Side-chain recognition between a minibinder and a bacterial host attachment protein

The target is a bacterial host attachment protein, or one domain of it: MSRNVGLWIDHKKANIVFVMDKKVEQKLIKSNVEKQLGRFDGIRSTSPYESHLVPADDRQERDFQGHLDIYYDEVISCIHDAESILIFGPGEAKDQLRKRLEKDKLGGLVVNIETVDKMTDRQIAAKVQQYFKKI

The starting minibinder is: DVERFLDELEREFREGRMSPRKFRRKVERFVRRFRRQPPRSGRRSREYRERLIFWLEGQKDYYEFRARKQGLSGRELIRRMKRQYRLIRRHYEQ

A model of the two together, with the target as the first chain:
Amino acid sequence: MSRNVGLWIDHKKANIVFVMDKKVEQKLIKSNVEKQLGRFDGIRSTSPYESHLVPADDRQERDFQGHLDIYYDEVISCIHDAESILIFGPGEAKDQLRKRLEKDKLGGLVVNIETVDKMTDRQIAAKVQQYFKKI
Amino acid sequence: DVERFLDELEREFREGRMSPRKFRRKVERFVRRFRRQPPRSGRRSREYRERLIFWLEGQKDYYEFRARKQGLSGRELIRRMKRQYRLIRRHYEQ
Repeated sequence: MSRNVGLWIDHKKANIVFVMDKKVEQKLIKSNVEKQLGRFDGIRSTSPYESHLVPADDRQERDFQGHLDIYYDEVISCIHDAESILIFGPGEAKDQLRKRLEKDKLGGLVVNIETVDKMTDRQIAAKVQQYFKKI
Repeated sequence: DVERFLDELEREFREGRMSPRKFRRKVERFVRRFRRQPPRSGRRSREYRERLIFWLEGQKDYYEFRARKQGLSGRELIRRMKRQYRLIRRHYEQ
């Protein structure tokens, strides 16, 4: 018995919906990217980094990418054994996740990738259930 | 077309005449030929065509990876691909 998966994803969170026969489960994975980059400011003195405001430089870009990689690893760990994967979301995160799946030789799981606006958890679950509806 | 291609693949898997390398080459040739066909006009038709190409490209490495690591049979692979194709087609028919 295998399960189908659909998820709404951006750089802040991934809302993953698992569809098995007539059962549906939903899981939320949050990214720590904005908290660790100090979007409202990096004044936490417990950080080992400089106390600079977050400028757009190579160091910031490497930190951002590193946190995104960790986030995508966590998402992939939940979905890598799916029969089929539907990916949707408003921005680049969906495309970046797809590229990571391809790098891991899992591109064959992806049946569609769609650009969508912000959606409620209920709308996300409904979209995934409708996409994988039998018959 | 894609359905006929999938039927051909299924036949070759059933007859024991398929390897991961041959599968990759057949997918590559089919995609190349599919890209050469004139696209039908209309945004939805172009999106469907691009989706099919993208999905097929993702299959090239998947079989070799899963066969070597997890013992995925060719018969199981092609059944899954046919289910995936039907999902993709249904989405663009609506």

All structures and binding effects here are model predictions, and experiments might show otherwise.

The first variant changes binder glutamine 84 to serine. In helix 4, Gln84 hydrogen-bonds to the target's Ser84 and the backbone of Glu83 and Gly108, and lies against Val111. The substitution likely disfavors complex formation strongly. Serine keeps only the bond to target Ser84, apparently too short to reach the backbone.

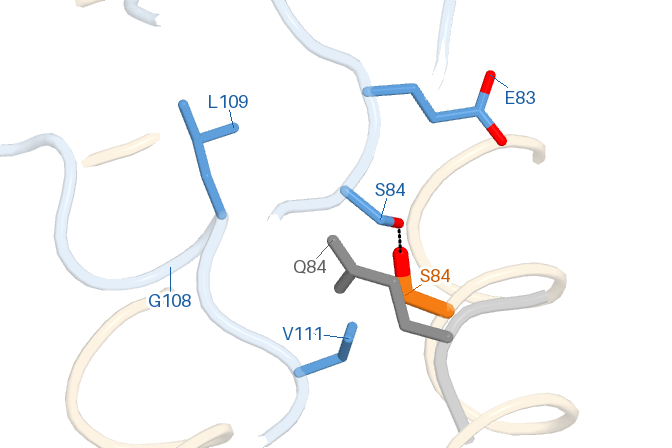
Glutamine 84 to serine, with the old side chain gray, the new one orange, and target residues including Glu83, Ser84 and Gly108 blue. Only one of the repeated predictions is pictured each time, with dashes for its possible hydrogen bonds; a bond that most other predictions lack is treated as absent in the text.

Binder Arg90, in helix 4, hydrogen-bonds to the backbone of target Tyr131 and Lys133. All told, the arginine 90 to leucine variant is predicted to bind much more weakly. Leucine meets target Lys134, but its hydrocarbon side chain cannot replace those bonds, a probable cause of the decline.

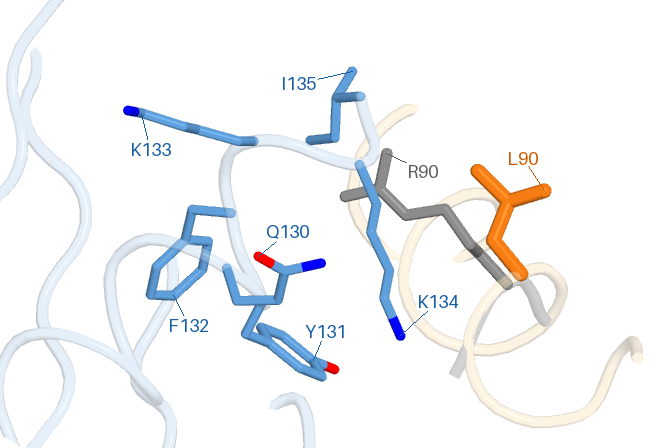
Arginine 90 to leucine, near target Tyr131, Lys133 and Lys134.

The next variant combines tryptophan 55 to phenylalanine, leucine 87 to tyrosine and histidine 91 to leucine. Trp55, in helix 3, grazes target Gly108 and Val110. In helix 4, Leu87 rests against target Tyr131 and Phe132, while His91 touches Tyr131 and hydrogen-bonds to Asn112 and Glu114. The resulting interface is plausibly far less stable. No reliable arrangement of the complex emerges, and no single substitution can be blamed.

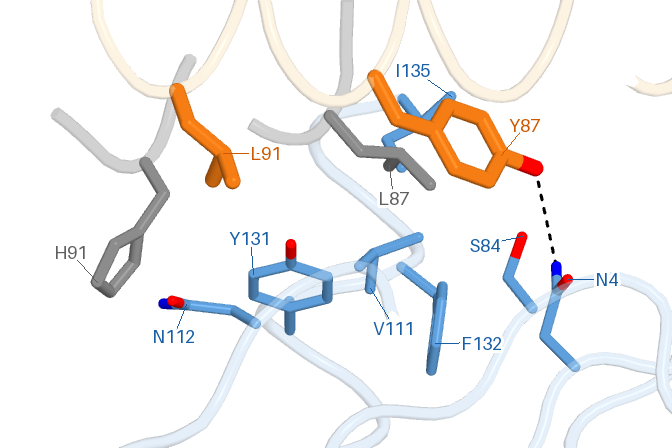
Leucine 87 to tyrosine and histidine 91 to leucine, near target Asn112, Tyr131 and Phe132.

Tyrosine 62 to phenylalanine, arginine 83 to alanine and glutamine 84 to histidine come together. Binder Tyr62, in helix 3, covers target Leu106, Gly108 and Leu109; Arg83, in helix 4, forms a salt bridge with target Glu83, beside Gln84's hydrogen bonds. The combination likely disfavors complex formation severely. The binder's placement becomes uncertain, perhaps because neighboring polar anchors change at once.

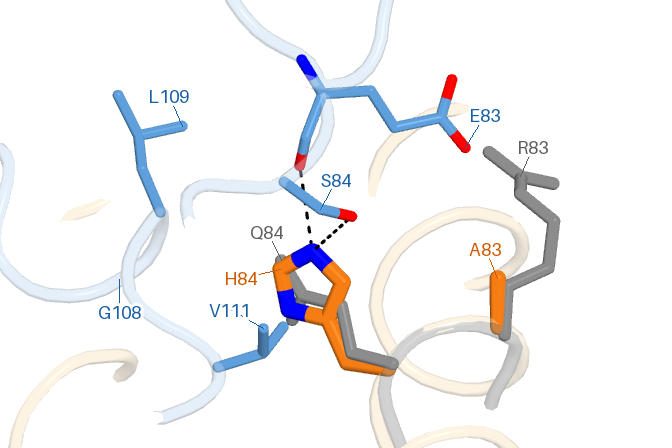
Glutamine 84 to histidine and arginine 83 to alanine, near target Glu83, Ser84 and Gly108.

Tryptophan 55 to phenylalanine returns with leucine 87 to methionine and arginine 90 to lysine, altering the light touch near target Gly108, the contact with Tyr131 and Phe132, and the backbone bonds at Tyr131 and Lys133. Overall, this variant is expected to bind much more weakly. Phe55 makes no lasting contact, Met87 retains only Phe132, and Lys90 lies against Ile135 without the backbone bonds. Positive charge alone may not replace arginine's branched hydrogen-bond donor, though the effects cannot be separated.

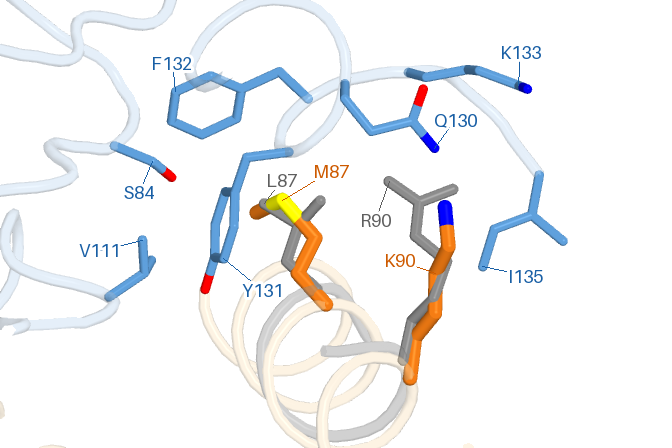
Arginine 90 to lysine and leucine 87 to methionine, near target Tyr131, Phe132 and Ile135.

Binder Phe54, in helix 3, leans against target Arg98. The interface after phenylalanine 54 to tyrosine is plausibly more stable, and this variant becomes the incumbent. The ring still meets Arg98 while some contacts elsewhere lapse, so the contacts do not explain the gain.

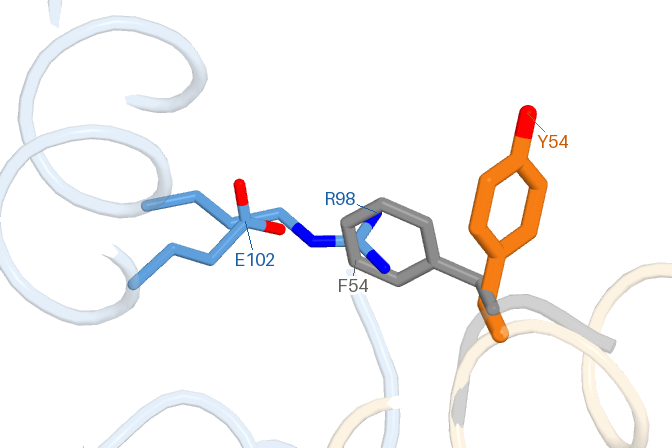
Phenylalanine 54 to tyrosine, beside target Arg98 and Glu102.

Leucine 87 to valine alters the binder's contact with target Tyr131 and Phe132. Relative to the incumbent, it likely disfavors complex formation strongly. Valine touches both rings too, leaving no obvious cause, although its shorter side chain may fit them less snugly.

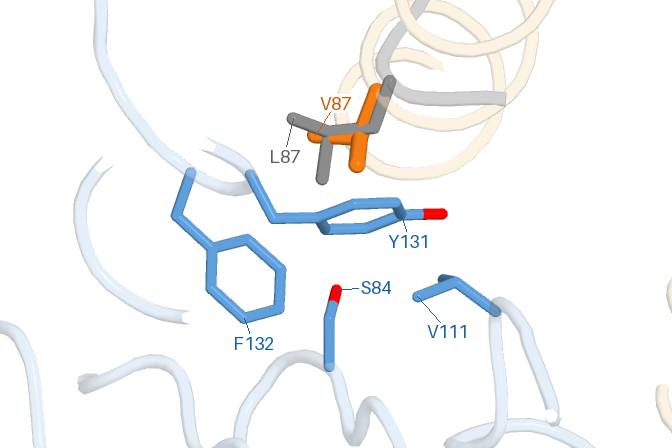
Leucine 87 to valine, beside target Tyr131 and Phe132.

Helix 3 next receives tyrosine 54 to arginine, glutamine 59 to glutamate and tyrosine 62 to leucine. Tyr54 meets target Arg98, Gln59 touches Gly108 and hydrogen-bonds to its backbone, and Tyr62 covers Leu106 and Leu109. All told, the variant is predicted to bind more weakly. Arg54 forms a salt bridge with Glu102 but approaches the like-charged Arg98, Glu59 loses the backbone bond, and Leu62 keeps the hydrophobic contacts. Repulsion and the missing bond could each contribute.

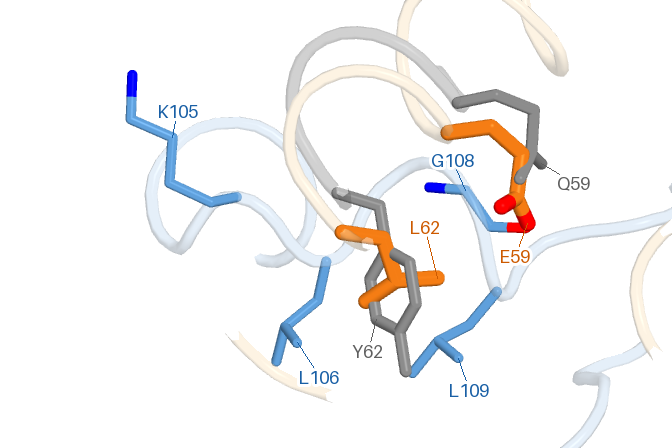
Tyrosine 62 to leucine and glutamine 59 to glutamate, near target Leu106, Gly108 and Leu109.

Glutamine 84 to aspartate puts an acid where the binder bonds to target Ser84 and the backbone of Glu83 and Gly108. The interface is plausibly far less stable. The binder docks differently, with Asp84 against target Ile70 and near the like-charged Asp73. A short carboxylate presumably cannot serve a site that uses an amide's donated hydrogens.

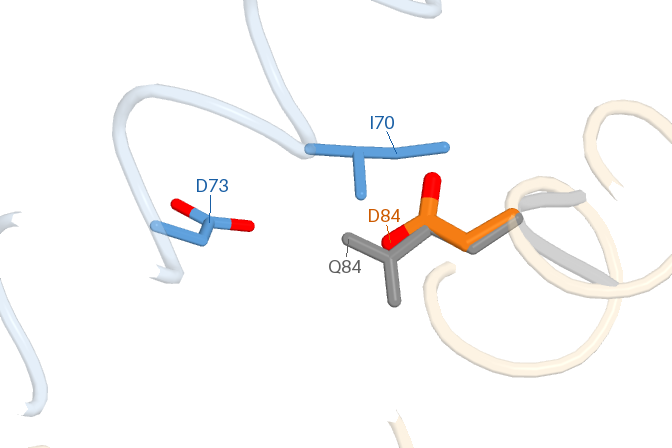
Glutamine 84 to aspartate, near target Ile70 and Asp73, with the earlier binder superimposed on the variant's pose.

Glutamine 84 to phenylalanine brings a ring to the same hydrogen-bonding site, beside target Val111. It likely disfavors complex formation severely. The model finds no dependable docking, consistent with a bulky group unable to make those bonds.

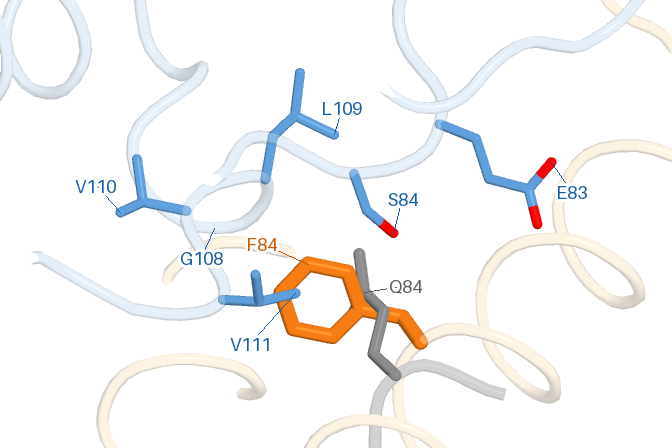
Glutamine 84 to phenylalanine, near target Glu83, Gly108 and Val111.

Binder Gln59 touches target Gly108 and hydrogen-bonds to its backbone. On balance, the glutamine 59 to lysine variant is expected to bind more weakly. Lysine preserves both interactions, and binder Arg66 gains contacts with target Ala82 and Leu109. However, binder Tyr62 leaves Leu106 and Leu109, and Gln84 loses its bond to Gly108, suggesting an indirect cost.

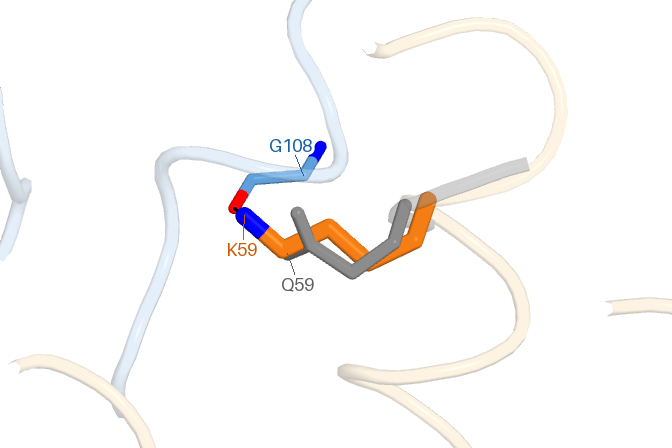
Glutamine 59 to lysine, beside target Gly108.

Glutamine 84 to valine places a small branched group where the amide bonds to target Glu83, Ser84 and Gly108. The interface is plausibly much less stable. No trustworthy placement results; valine has neither glutamine's reach nor its polarity, which may be why.

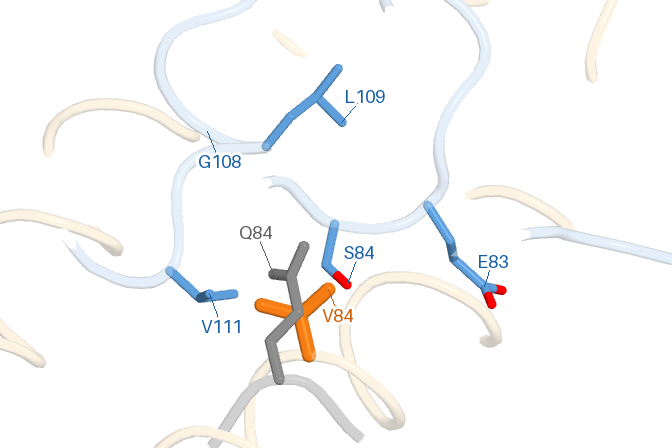
Glutamine 84 to valine, near target Glu83, Ser84 and Gly108.

Tyrosine 54 to asparagine replaces the binder's ring against target Arg98. This likely disfavors complex formation strongly. Asparagine holds no persistent target contact, suggesting that a broad aromatic face suits the arginine's flat, charged group.

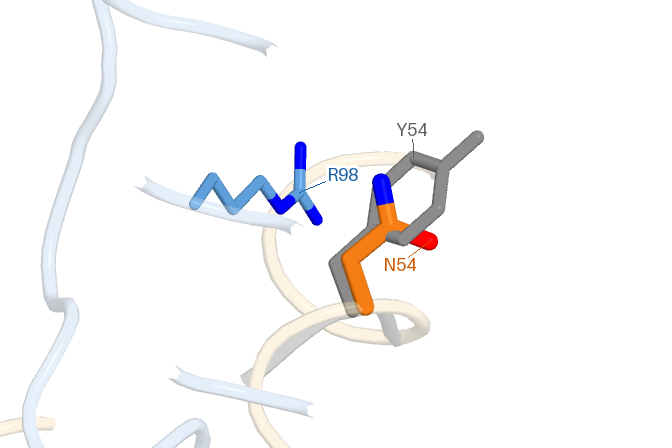
Tyrosine 54 to asparagine, near target Arg98.

In the incumbent, binder His91 contacts only target Tyr131. All told, the histidine 91 to arginine variant is predicted to bind far more weakly. Arginine retains Tyr131 and adds a salt bridge to target Glu114, while binder Asp61 pairs with target Lys105. These apparent gains leave the outcome unexplained.

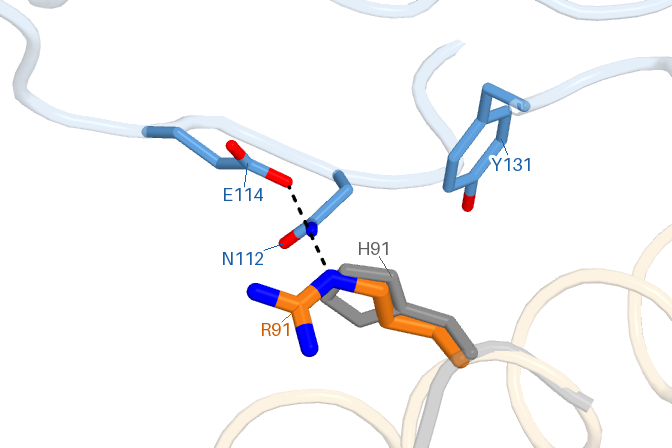
Histidine 91 to arginine, near target Glu114 and Tyr131.

Binder Gln70 lies in a loop, with no sustained target contact. The interface after glutamine 70 to glycine is plausibly more stable, and the incumbent now carries Gly70 along with Tyr54. Glycine makes no lasting contact either, and hydrogen bonds to the backbone of target His80 and Gly108 disappear elsewhere. The contacts offer no explanation, though glycine might ease the turn between helices.

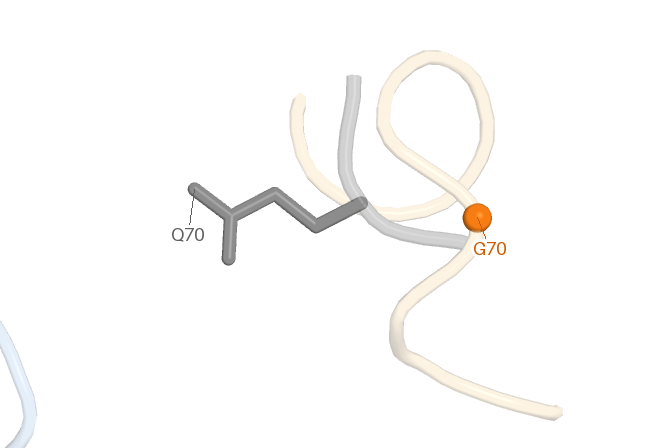
Glutamine 70 to glycine, with no target residue close enough to show.

Serine 19 to threonine, arginine 51 to asparagine and glycine 58 to arginine arrive together. Ser19 occupies a binder loop without steady target contact. In helix 3, Arg51 now bonds to the backbone of target Val110 and touches Val111 and Asn112, while Gly58 skims Gly107 and Gly108. The combination likely favors complex formation and becomes the incumbent. Thr19 stays unengaged, Asn51 bonds to the Val111 backbone, Arg58 lies against Glu102 and Gly107, and binder Gln84 regains bonds to target Ser84 and Gly108. Broader contact may help, but no substitution can be credited alone.

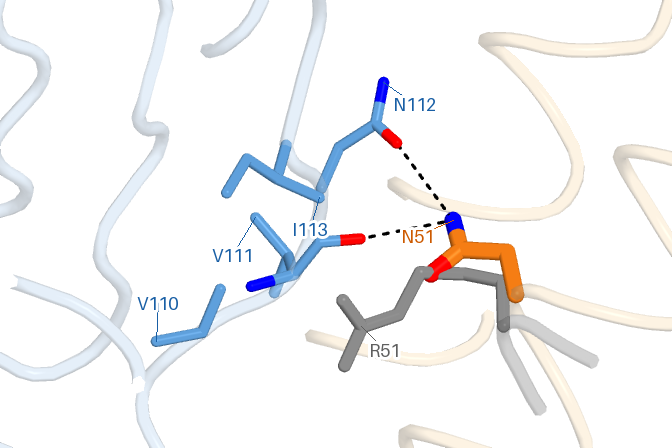
Arginine 51 to asparagine, beside target Val110, Val111 and Asn112.

Binder Tyr92, in helix 4, only brushes target Asn112. Overall, the tyrosine 92 to phenylalanine variant is predicted to bind about as strongly, and the incumbent stays. The contact remains marginal, so the hydroxyl seems dispensable.

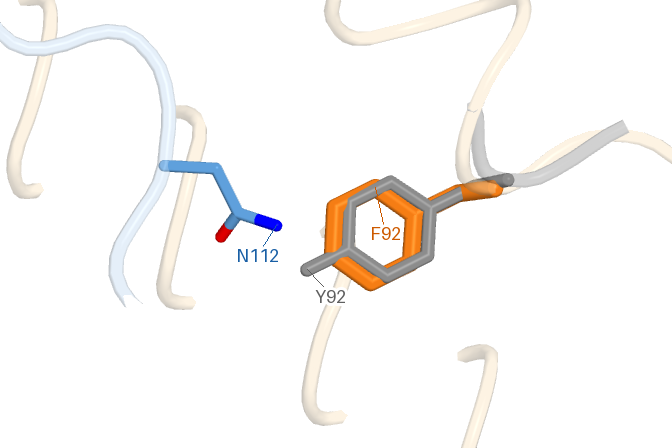
Tyrosine 92 to phenylalanine, near target Asn112.

Binder Ile88, in helix 4, rests against target Val111. The interface after isoleucine 88 to methionine is plausibly about as stable as before, and the substitution is not retained. Methionine also meets Val111, while contacts elsewhere are both gained and lost; either hydrophobic side chain appears adequate.

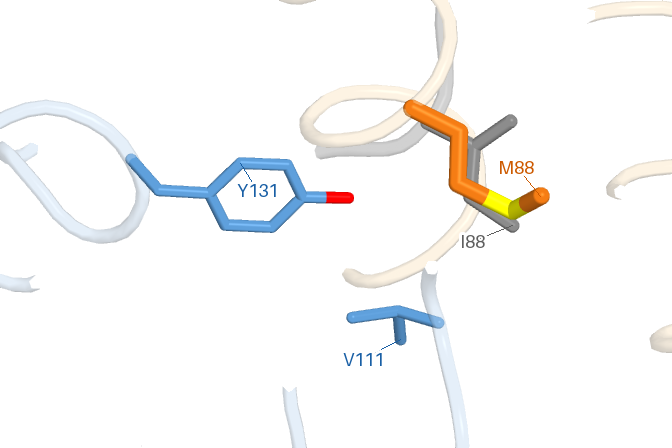
Isoleucine 88 to methionine, near target Val111 and Tyr131.

The best design carries Thr19, Asn51, Tyr54, Arg58 and Gly70, and is predicted, with a confidently modelled interface, to bind far better than the start: DVERFLDELEREFREGRMTPRKFRRKVERFVRRFRRQPPRSGRRSREYRENLIYWLERQKDYYEFRARKGGLSGRELIRRMKRQYRLIRRHYEQ

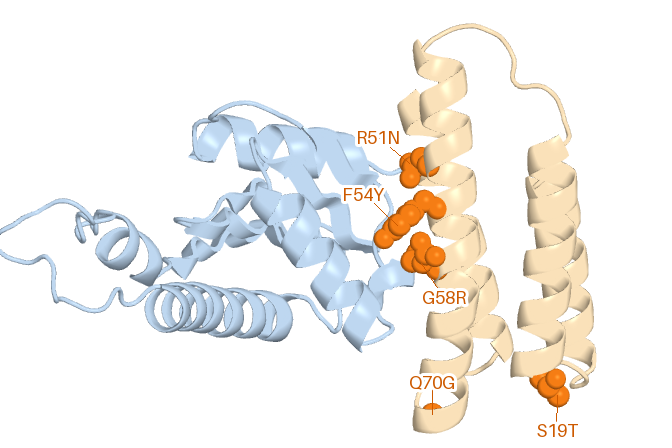
The final complex, with the target pale blue, the binder pale orange and the substituted side chains as orange spheres.

On binder helix 4, the predictions favor glutamine at 84, whose amide reaches target Ser84 and the backbone of Glu83 and Gly108. They also favor leucine at 87 against Tyr131 and Phe132, arginine at 90 for the Tyr131 and Lys133 backbone, and histidine at 91 beside Asn112 and Tyr131. Position 88 accepts isoleucine or methionine against Val111.

On helix 3, they favor an aromatic residue at 54 against target Arg98, preferably tyrosine, which in the final complex also hydrogen-bonds to Glu102. Glutamine at 59 suits the Gly108 backbone, and Tyr62 and Phe65 cover the surface around Leu106. Asn51 and Arg58 have support only as a group with Thr19, while glycine is favored at loop position 70. The predictions argue against short, acidic or nonpolar residues at 84, valine at 87, losing the ring at 54, and giving up backbone hydrogen bonds for hydrophobic contact. An added salt bridge is no assurance of improvement.